Researcher: The target is a barstar (barnase inhibitor) domain-containing protein from Streptomyces, possibly just one domain of it: MTEHVLTLDLDGVTDKADLMDRCARHLELSDRFARNWDALAESLTGLPDGPESGPVLVVVRNWRRYAGARPEEWEIAQEVFASAADRTPALSVVLALGGSS

The starting binder is a nanobody of 116 residues: QLQLVESGGGLVQAGGSLRLSCTASGSNLVMGWFRQGPGKEREFVAVISPSGSATYYVDSVKGRFTISRDNAKNTLYLQMNSLKSEDTAVYYCAALYTSQLELRYWGKGTRVTVSS

Computed backbone of the complex, before any changes:
């Protein structure tokens, strides 16, 4: 079974709408993705069951500017990622240092 | 808490190779290597999934560096080949329990110096 790496690059993300668009593109979410926190949470738990099924490592890069601009949204986003990873043994998520730590 | 101990750093000529090791006292960890060059901020080098089969590298080291792990020994490795002077840095092992997002556990670092 082969693990898969997805890079979520948040460079240029300034608000929730930008974040949802970036998640849709970089995590290759369905055209039916509803672009809200609940939908993102569900989509994350489903990543191991996608086209390249198997364990997934998501590397989140360049997140510091968004975190600074929208700290309350960033707090929610972190909880969504952390909860999805905790509930989904085949999913790991890491925030990369050095890209915007 | 989680303890990380790096080794394997040293002085090497450009084009040479080094293998870094890091022992960890925990399990089910996302682990990675980071480095800090002279006068620079600490930067990402490579990260590896808890099972060891999913890896991700910064572009500048792709094809030259290989991250791996031996979970039976709780040991993380970084094989560095074709070393360049710009690879000169203190290299840090870092780890994250899967229930956390930020790499919160850091080793003391091991120095790598690449001379021409």
């Amino acid at each position: 079974m082969t693990e898969h790496v997805l890079t979520l690059d948040l460079d240029g993300v300034t608000d929730k709408a930008d974040l949802m668009d970036r998640c849709a593109r970089h995590l290759e979410l369905s055209d039916r993705f509803a672009r809200n926190w609940d939908a993102l949470a569900e989509s994350l738990t489903g990543l191991p069951d996608g086209p390249e099924s198997g364990p997934v490592l998501v590397v989140v890069r360049n997140w510091r500017r968004y975190a600074g601009a929208r700290p309350e949204e960033w707090e929610i986003a972190q909880e969504v990622f952390a909860s999805a990873a905790d509930r989904t043994p085949a999913l790991s998520v890491v925030l990369a240092l050095g890209g915007s730590s | 808490q989680l303890q990380l101990v790096e080794s394997g750093g040293g002085l090497v000529q450009a084009g040479g190779s080094l293998r870094l090791s890091c022992t960890a006292s925990g399990s089910n960890l996302v682990m990675g290597w980071f480095r800090q060059g002279p006068g620079k901020e600490r930067e990402f080098v490579a990260v590896i999934s808890p099972s060891g089969s999913a890896t991700y590298y910064v572009d500048s080291v792709k094809g030259r560096f290989t991250i791996s792990r031996d979970n039976a020994k709780n040991t993380l490795y970084l094989q560095m080949n074709s070393l360049k002077s710009e690879d000169t840095a203190v290299y840090y092992c870092a780890a994250l329990y899967t229930s956390q997002l930020e790499l919160r556990y850091w080793g003391k670092g091991t120095r790598v110096t690449v001379s021409s």

Which part of the target are we looking at?

Modeller: The site centres on strand residues, including L57, V59, R61 and the largely nonpolar run from L91 to L95. It also takes in a helical face from Q78 to D86, the N-terminal residues, and the loop from A96 to G99. Numbering is sequential along each chain and follows no antibody scheme. Every structure and binding outcome here is a computational prediction, and none comes from an assay.

Researcher: In the model, does the binder substitution S49Y tighten or loosen the complex?

Modeller: It loosens the predicted complex. Neither the starting nanobody nor this mutant has a reliable placement on the target, so contacts cannot explain why. The start remains the parent sequence, the best design so far, from which each mutant is made.

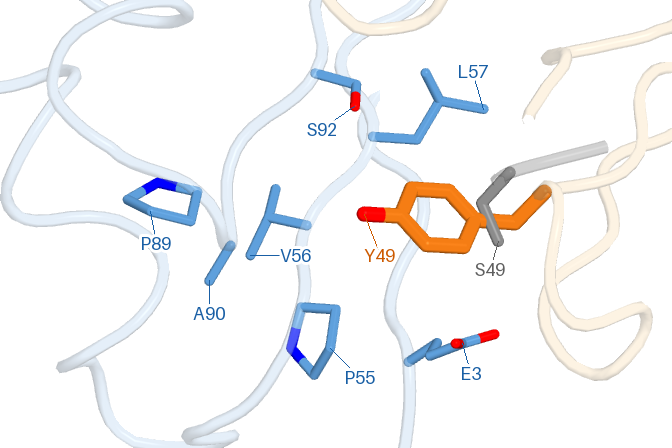
Binder substitution S49Y, with the old side chain gray, the new one orange, and target residues including E3, P55 and L57 blue. In every panel, a dashed line is a polar contact in that particular model; some don't hold up in repeat predictions, and the text doesn't count them.

Researcher: Is it true that L96V would leave binding unaffected?

Modeller: Yes, predicted binding is essentially unaffected, and the parent sequence stays. Valine is shorter than leucine, but with the binder's placement still uncertain, this says little about the position.

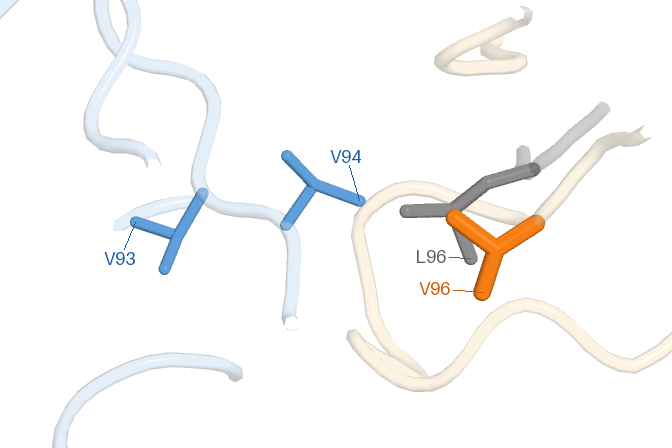
Binder substitution L96V with target residues V93 and V94.

Researcher: Describe how the S99A mutant binds compared with the parent sequence.

Modeller: It is expected to bind about as the parent sequence does, and it is not kept. Removing the hydroxyl leaves the binding arrangement just as unresolved.

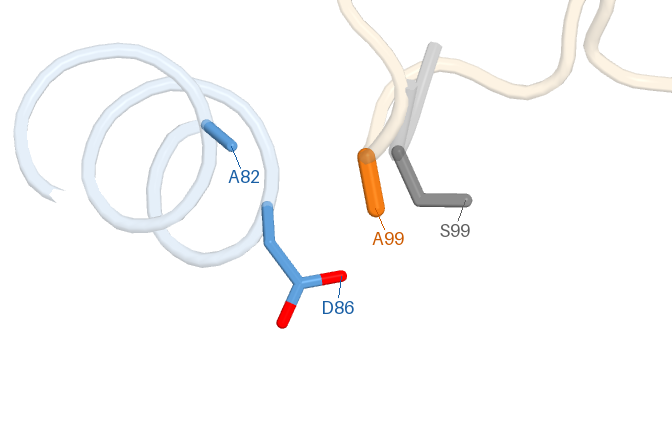
Binder substitution S99A with target residues A82 and D86.

Researcher: Assess whether L101I damages binding.

Modeller: It doesn't; predicted binding improves, and this mutant becomes the parent sequence. The previously unplaced nanobody now has a credible position. Its I101 nestles against Q78, F81 and A82 of the target's helix and V93 and L95 of its strand, and forms a backbone-to-backbone hydrogen bond with L95. Isoleucine is the same size as leucine but branches nearer the backbone, which tends to favor an extended chain. That may suit a residue that both lies along a strand and fills a nonpolar patch.

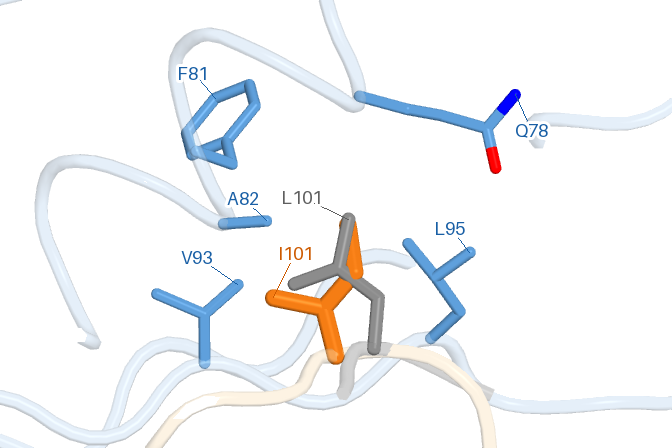
Binder substitution L101I with target residues Q78, F81, A82, V93 and L95.

Researcher: Indicate whether S51F together with L103F raises, lowers or preserves binding.

Modeller: The pair raises computed binding, and both are carried forward. At binder position 51, a hydrogen bond to target E3 gives way to packing against that residue. Binder F103 rests on target V94, as the leucine did. Elsewhere, binder E102 gains contact with target L95, while binder F44 leaves target A96. The larger rings may bury more surface, but this mutant alone cannot divide the credit.

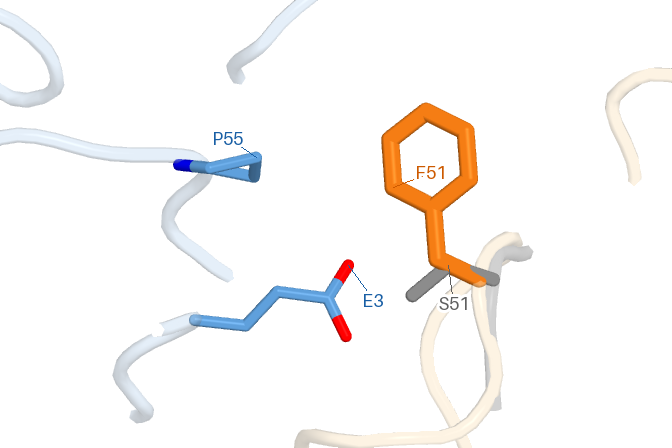
Binder substitution S51F with target residues E3 and P55.

Researcher: Is binding worse or better with A54Y?

Modeller: Far worse in the prediction, so alanine stays. Binder A54 sits against target E3 and H4, whereas the tyrosine mutant has no dependable placement at all. A plausible reading is that this spot has room for a methyl group but not a ring.

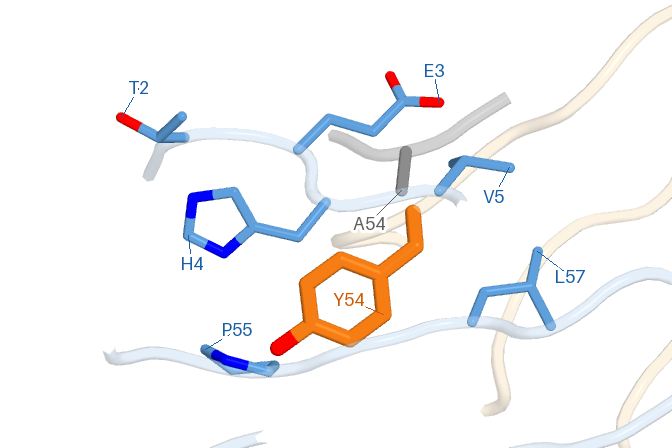
Binder substitution A54Y with target residues including E3, H4 and V5.

Researcher: Does the reversal I101L tighten or loosen the modelled complex?

Modeller: It loosens the modelled complex, and I101 is retained. Leucine touches the same target residues and keeps the backbone hydrogen bond to target L95, so the contacts do not explain the loss. Isoleucine now comes out ahead in both directions, perhaps through its shape or backbone preference.

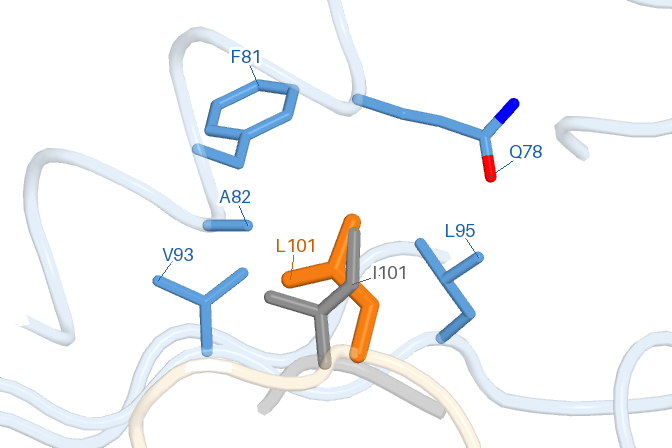
Binder substitution I101L with target residues Q78, F81, A82, V93 and L95.

Researcher: Would G52Y leave binding unaffected?

Modeller: No, binding is predicted to drop, so glycine stays. Binder G52 only grazes target E3, while tyrosine reaches target M1 and P55. Binder F44 regains target A96, but binder F51 loses its packing on target E3, and binder S53 loses hydrogen bonds to it. The bulkier, less flexible residue may reshape or displace this loop.

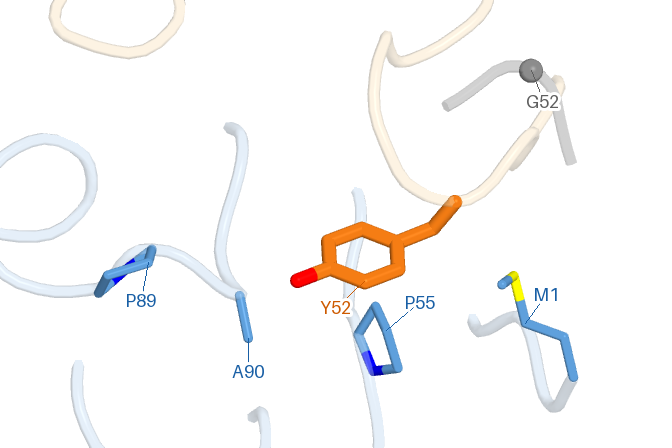
Binder substitution G52Y, with the old binder laid onto the new pose, and target residues M1, P55, P89 and A90.

Researcher: How does the S99P mutant bind compared with the parent sequence?

Modeller: About equally well in the model, and it is not adopted. Binder S99 lies against target D86. Proline adds target A85, and binder T98 picks up target S92. The extra contacts bring no evident benefit.

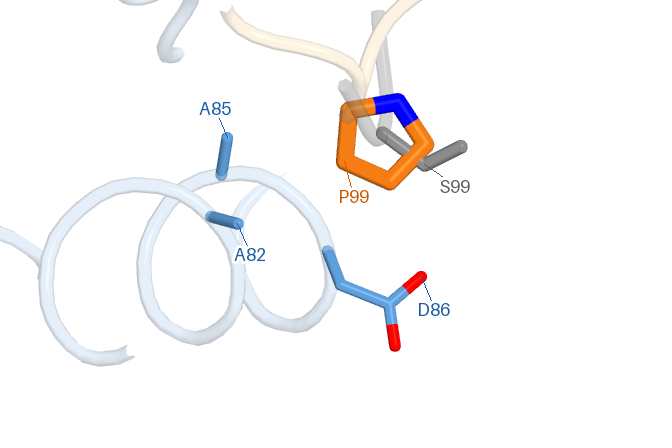
Binder substitution S99P with target residues A82, A85 and D86.

Researcher: Assess whether A54H combined with E102I damages binding.

Modeller: It does; predicted binding suffers severely, and neither is kept. In the parent sequence, A54 meets target E3 and H4, and E102 meets target L95. The mutant can no longer be placed with confidence. Crowding at position 54 would fit the tyrosine result, but replacing the charged E102 with isoleucine could also contribute.

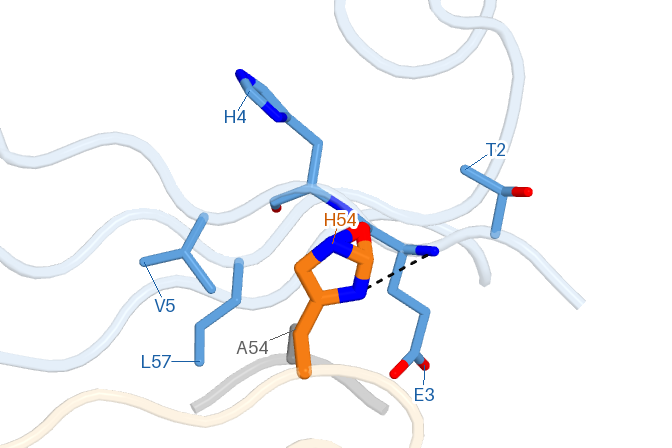
Binder substitution A54H with target residues including E3, H4 and V5.

Researcher: Does S99T raise, lower or preserve binding?

Modeller: It preserves computed binding, and the parent sequence stands. Threonine only brushes target A82 and D86, where serine lies against D86. Since proline adds contact and threonine lightens it with similar results, this side chain probably contributes little.

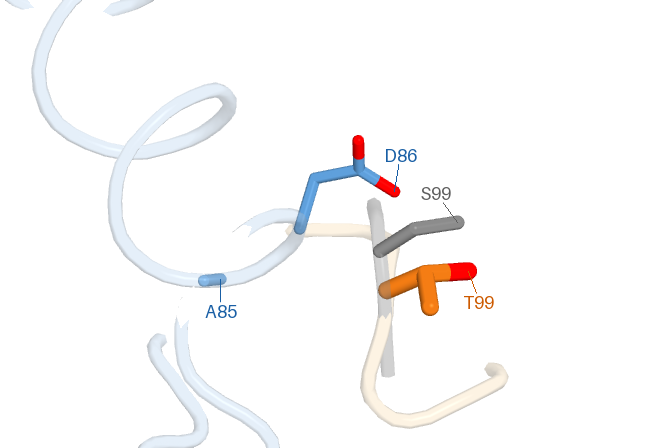
Binder substitution S99T with target residues A85 and D86.

Researcher: Is binding worse or better with S49D?

Modeller: Neither; the prediction is about unchanged, and serine stays. Binder S49 touches and hydrogen bonds to target E3, whereas aspartate just skims target P55, L57 and S92. Binder F51 shifts from target E3 to P89, and binder S53 loses hydrogen bonds to E3. Repulsion between the carboxylates may drive the shift, but the contacts do not explain why it costs nothing. It also suggests that the similar losses with G52Y are not that mutant's whole problem.

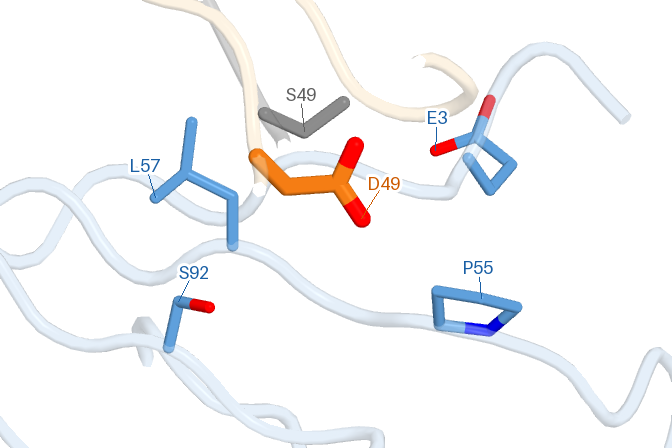
Binder substitution S49D with target residues E3, P55, L57 and S92.

Researcher: In the model, does L96Q tighten or loosen the complex?

Modeller: It tightens the predicted complex and joins the parent sequence. Leucine leans on target V94, while glutamine instead hydrogen bonds to the backbone of target V93. Even a strand with nonpolar side chains has polar backbone groups, and giving one a partner appears to be worth more here than the leucine's packing. Valine, neutral earlier, has no side-chain group that could make this bond.

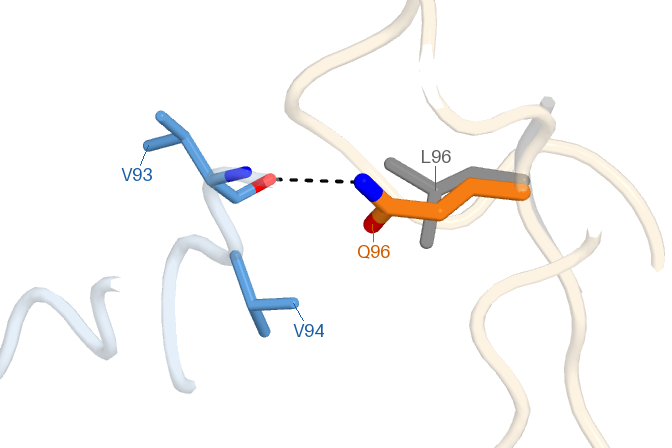
Binder substitution L96Q with target residues V93 and V94.

Researcher: Is it true that S53D would leave binding unaffected?

Modeller: No, binding is expected to fall, so serine is retained. Binder S53 hydrogen bonds to the backbone of target M1 and E3, and makes further hydrogen bonds to E3. Aspartate touches E3 and keeps the bond from its own backbone, but loses the others and brings a negative charge close to that glutamate. Binder F51 also loses target M1. Lost hydrogen bonds and charge repulsion are both likely causes.

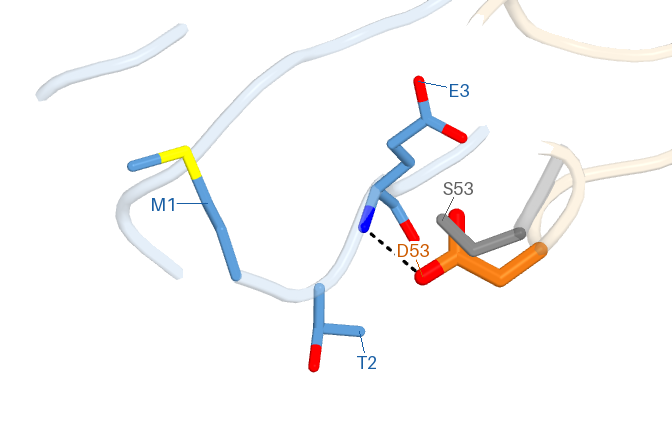
Binder substitution S53D with target residues M1, T2 and E3.

Researcher: Describe how the F51Y mutant binds compared with the parent sequence.

Modeller: Its modelled binding is much the same, and F51 stays. Either residue lies against target M1 and E3 and makes a backbone hydrogen bond to E3. The added hydroxyl seems to be tolerated without finding a role.

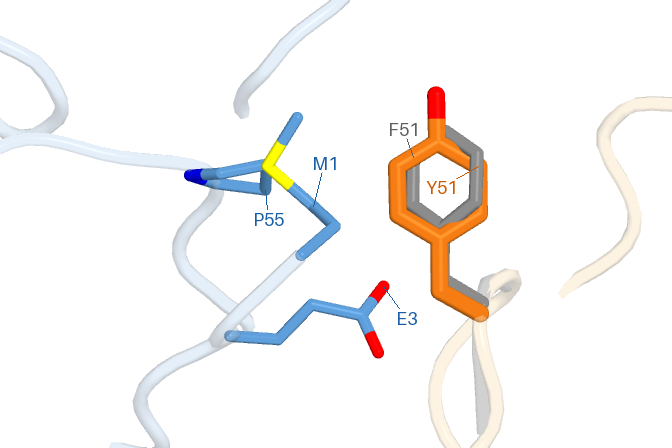
Binder substitution F51Y with target residues M1, E3 and P55.

Researcher: Does V47F damage binding?

Modeller: It doesn't; computed binding improves, and this becomes the parent sequence. Valine touches target L57, whereas phenylalanine spans target V59, V94 and A96. Binder F44 gains contacts with target R61, G98 and G99, although binder F34 loses target L97. The ring probably covers the nonpolar face of the strands more fully, and may help seat F44 as well.

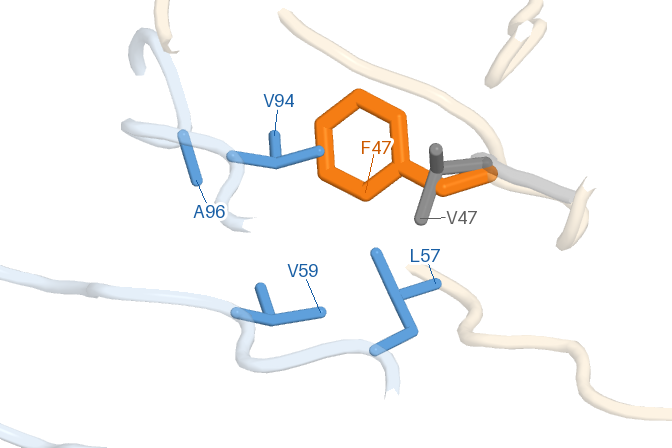
Binder substitution V47F with target residues L57, V59, V94 and A96.

Researcher: Indicate whether the reversal F51S raises, lowers or preserves binding.

Modeller: It lowers predicted binding, so F51 is kept. Serine hydrogen bonds to target E3 but gives up the ring's packing on target M1 and E3. Binder S49 also loses its packing on E3, binder G52 its backbone hydrogen bond to E3, and binder V30 its contact with target L57. This isolates position 51 and, given the equivalent tyrosine, suggests that a ring helps hold the loop against the target's N-terminus. The separate effect of L103F remains unknown.

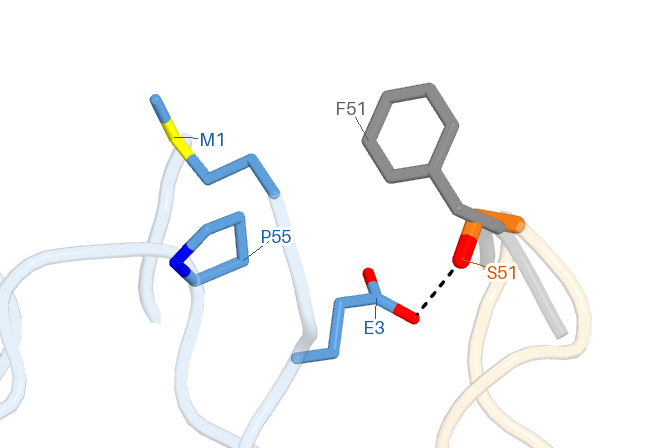
Binder substitution F51S with target residues M1, E3 and P55.

Researcher: Which design is best overall?

Modeller: The one carrying V47F, S51F, L96Q, L101I and L103F. It is predicted to bind far better than the start, with a confidently modelled interface. Its sequence is: QLQLVESGGGLVQAGGSLRLSCTASGSNLVMGWFRQGPGKEREFVAFISPFGSATYYVDSVKGRFTISRDNAKNTLYLQMNSLKSEDTAVYYCAAQYTSQIEFRYWGKGTRVTVSS

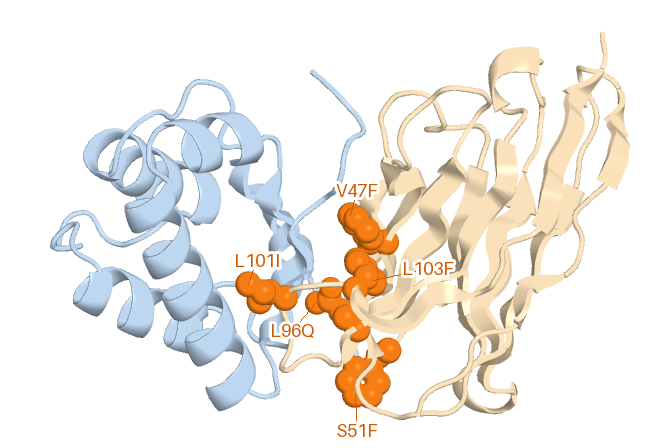
The whole final complex, with the target pale blue, the binder pale orange, and the side chains that differ from the start as orange spheres.

Researcher: What does this target want from a binder?

Modeller: The predictions favor nonpolar packing across the target's strands, combined with hydrogen bonds to their backbone. On the binder, that means isoleucine at 101 between the target's helix and strand, phenylalanine at 47 over target V59, V94 and A96, and glutamine at 96 to reach the backbone of target V93. At the target's N-terminus, they favor a binder loop with an aromatic ring at 51, followed by the small residues G52, S53 and A54, gathered around target E3.

Other contacts appear in the final model without being tested singly. Binder F103 covers target V94, binder F44 pairs its backbone with target L97, binder Y56 hydrogen bonds to target R61, and binder E41 forms a salt bridge with target R64.

Binder position 99 tolerates the small replacements tried, and 49 accepts aspartate, though tyrosine there fares worse in the starting design. The predictions argue against leucine at 101, serine at 51, tyrosine at 52, aspartate at 53 and, most strongly, a bulky ring at 54.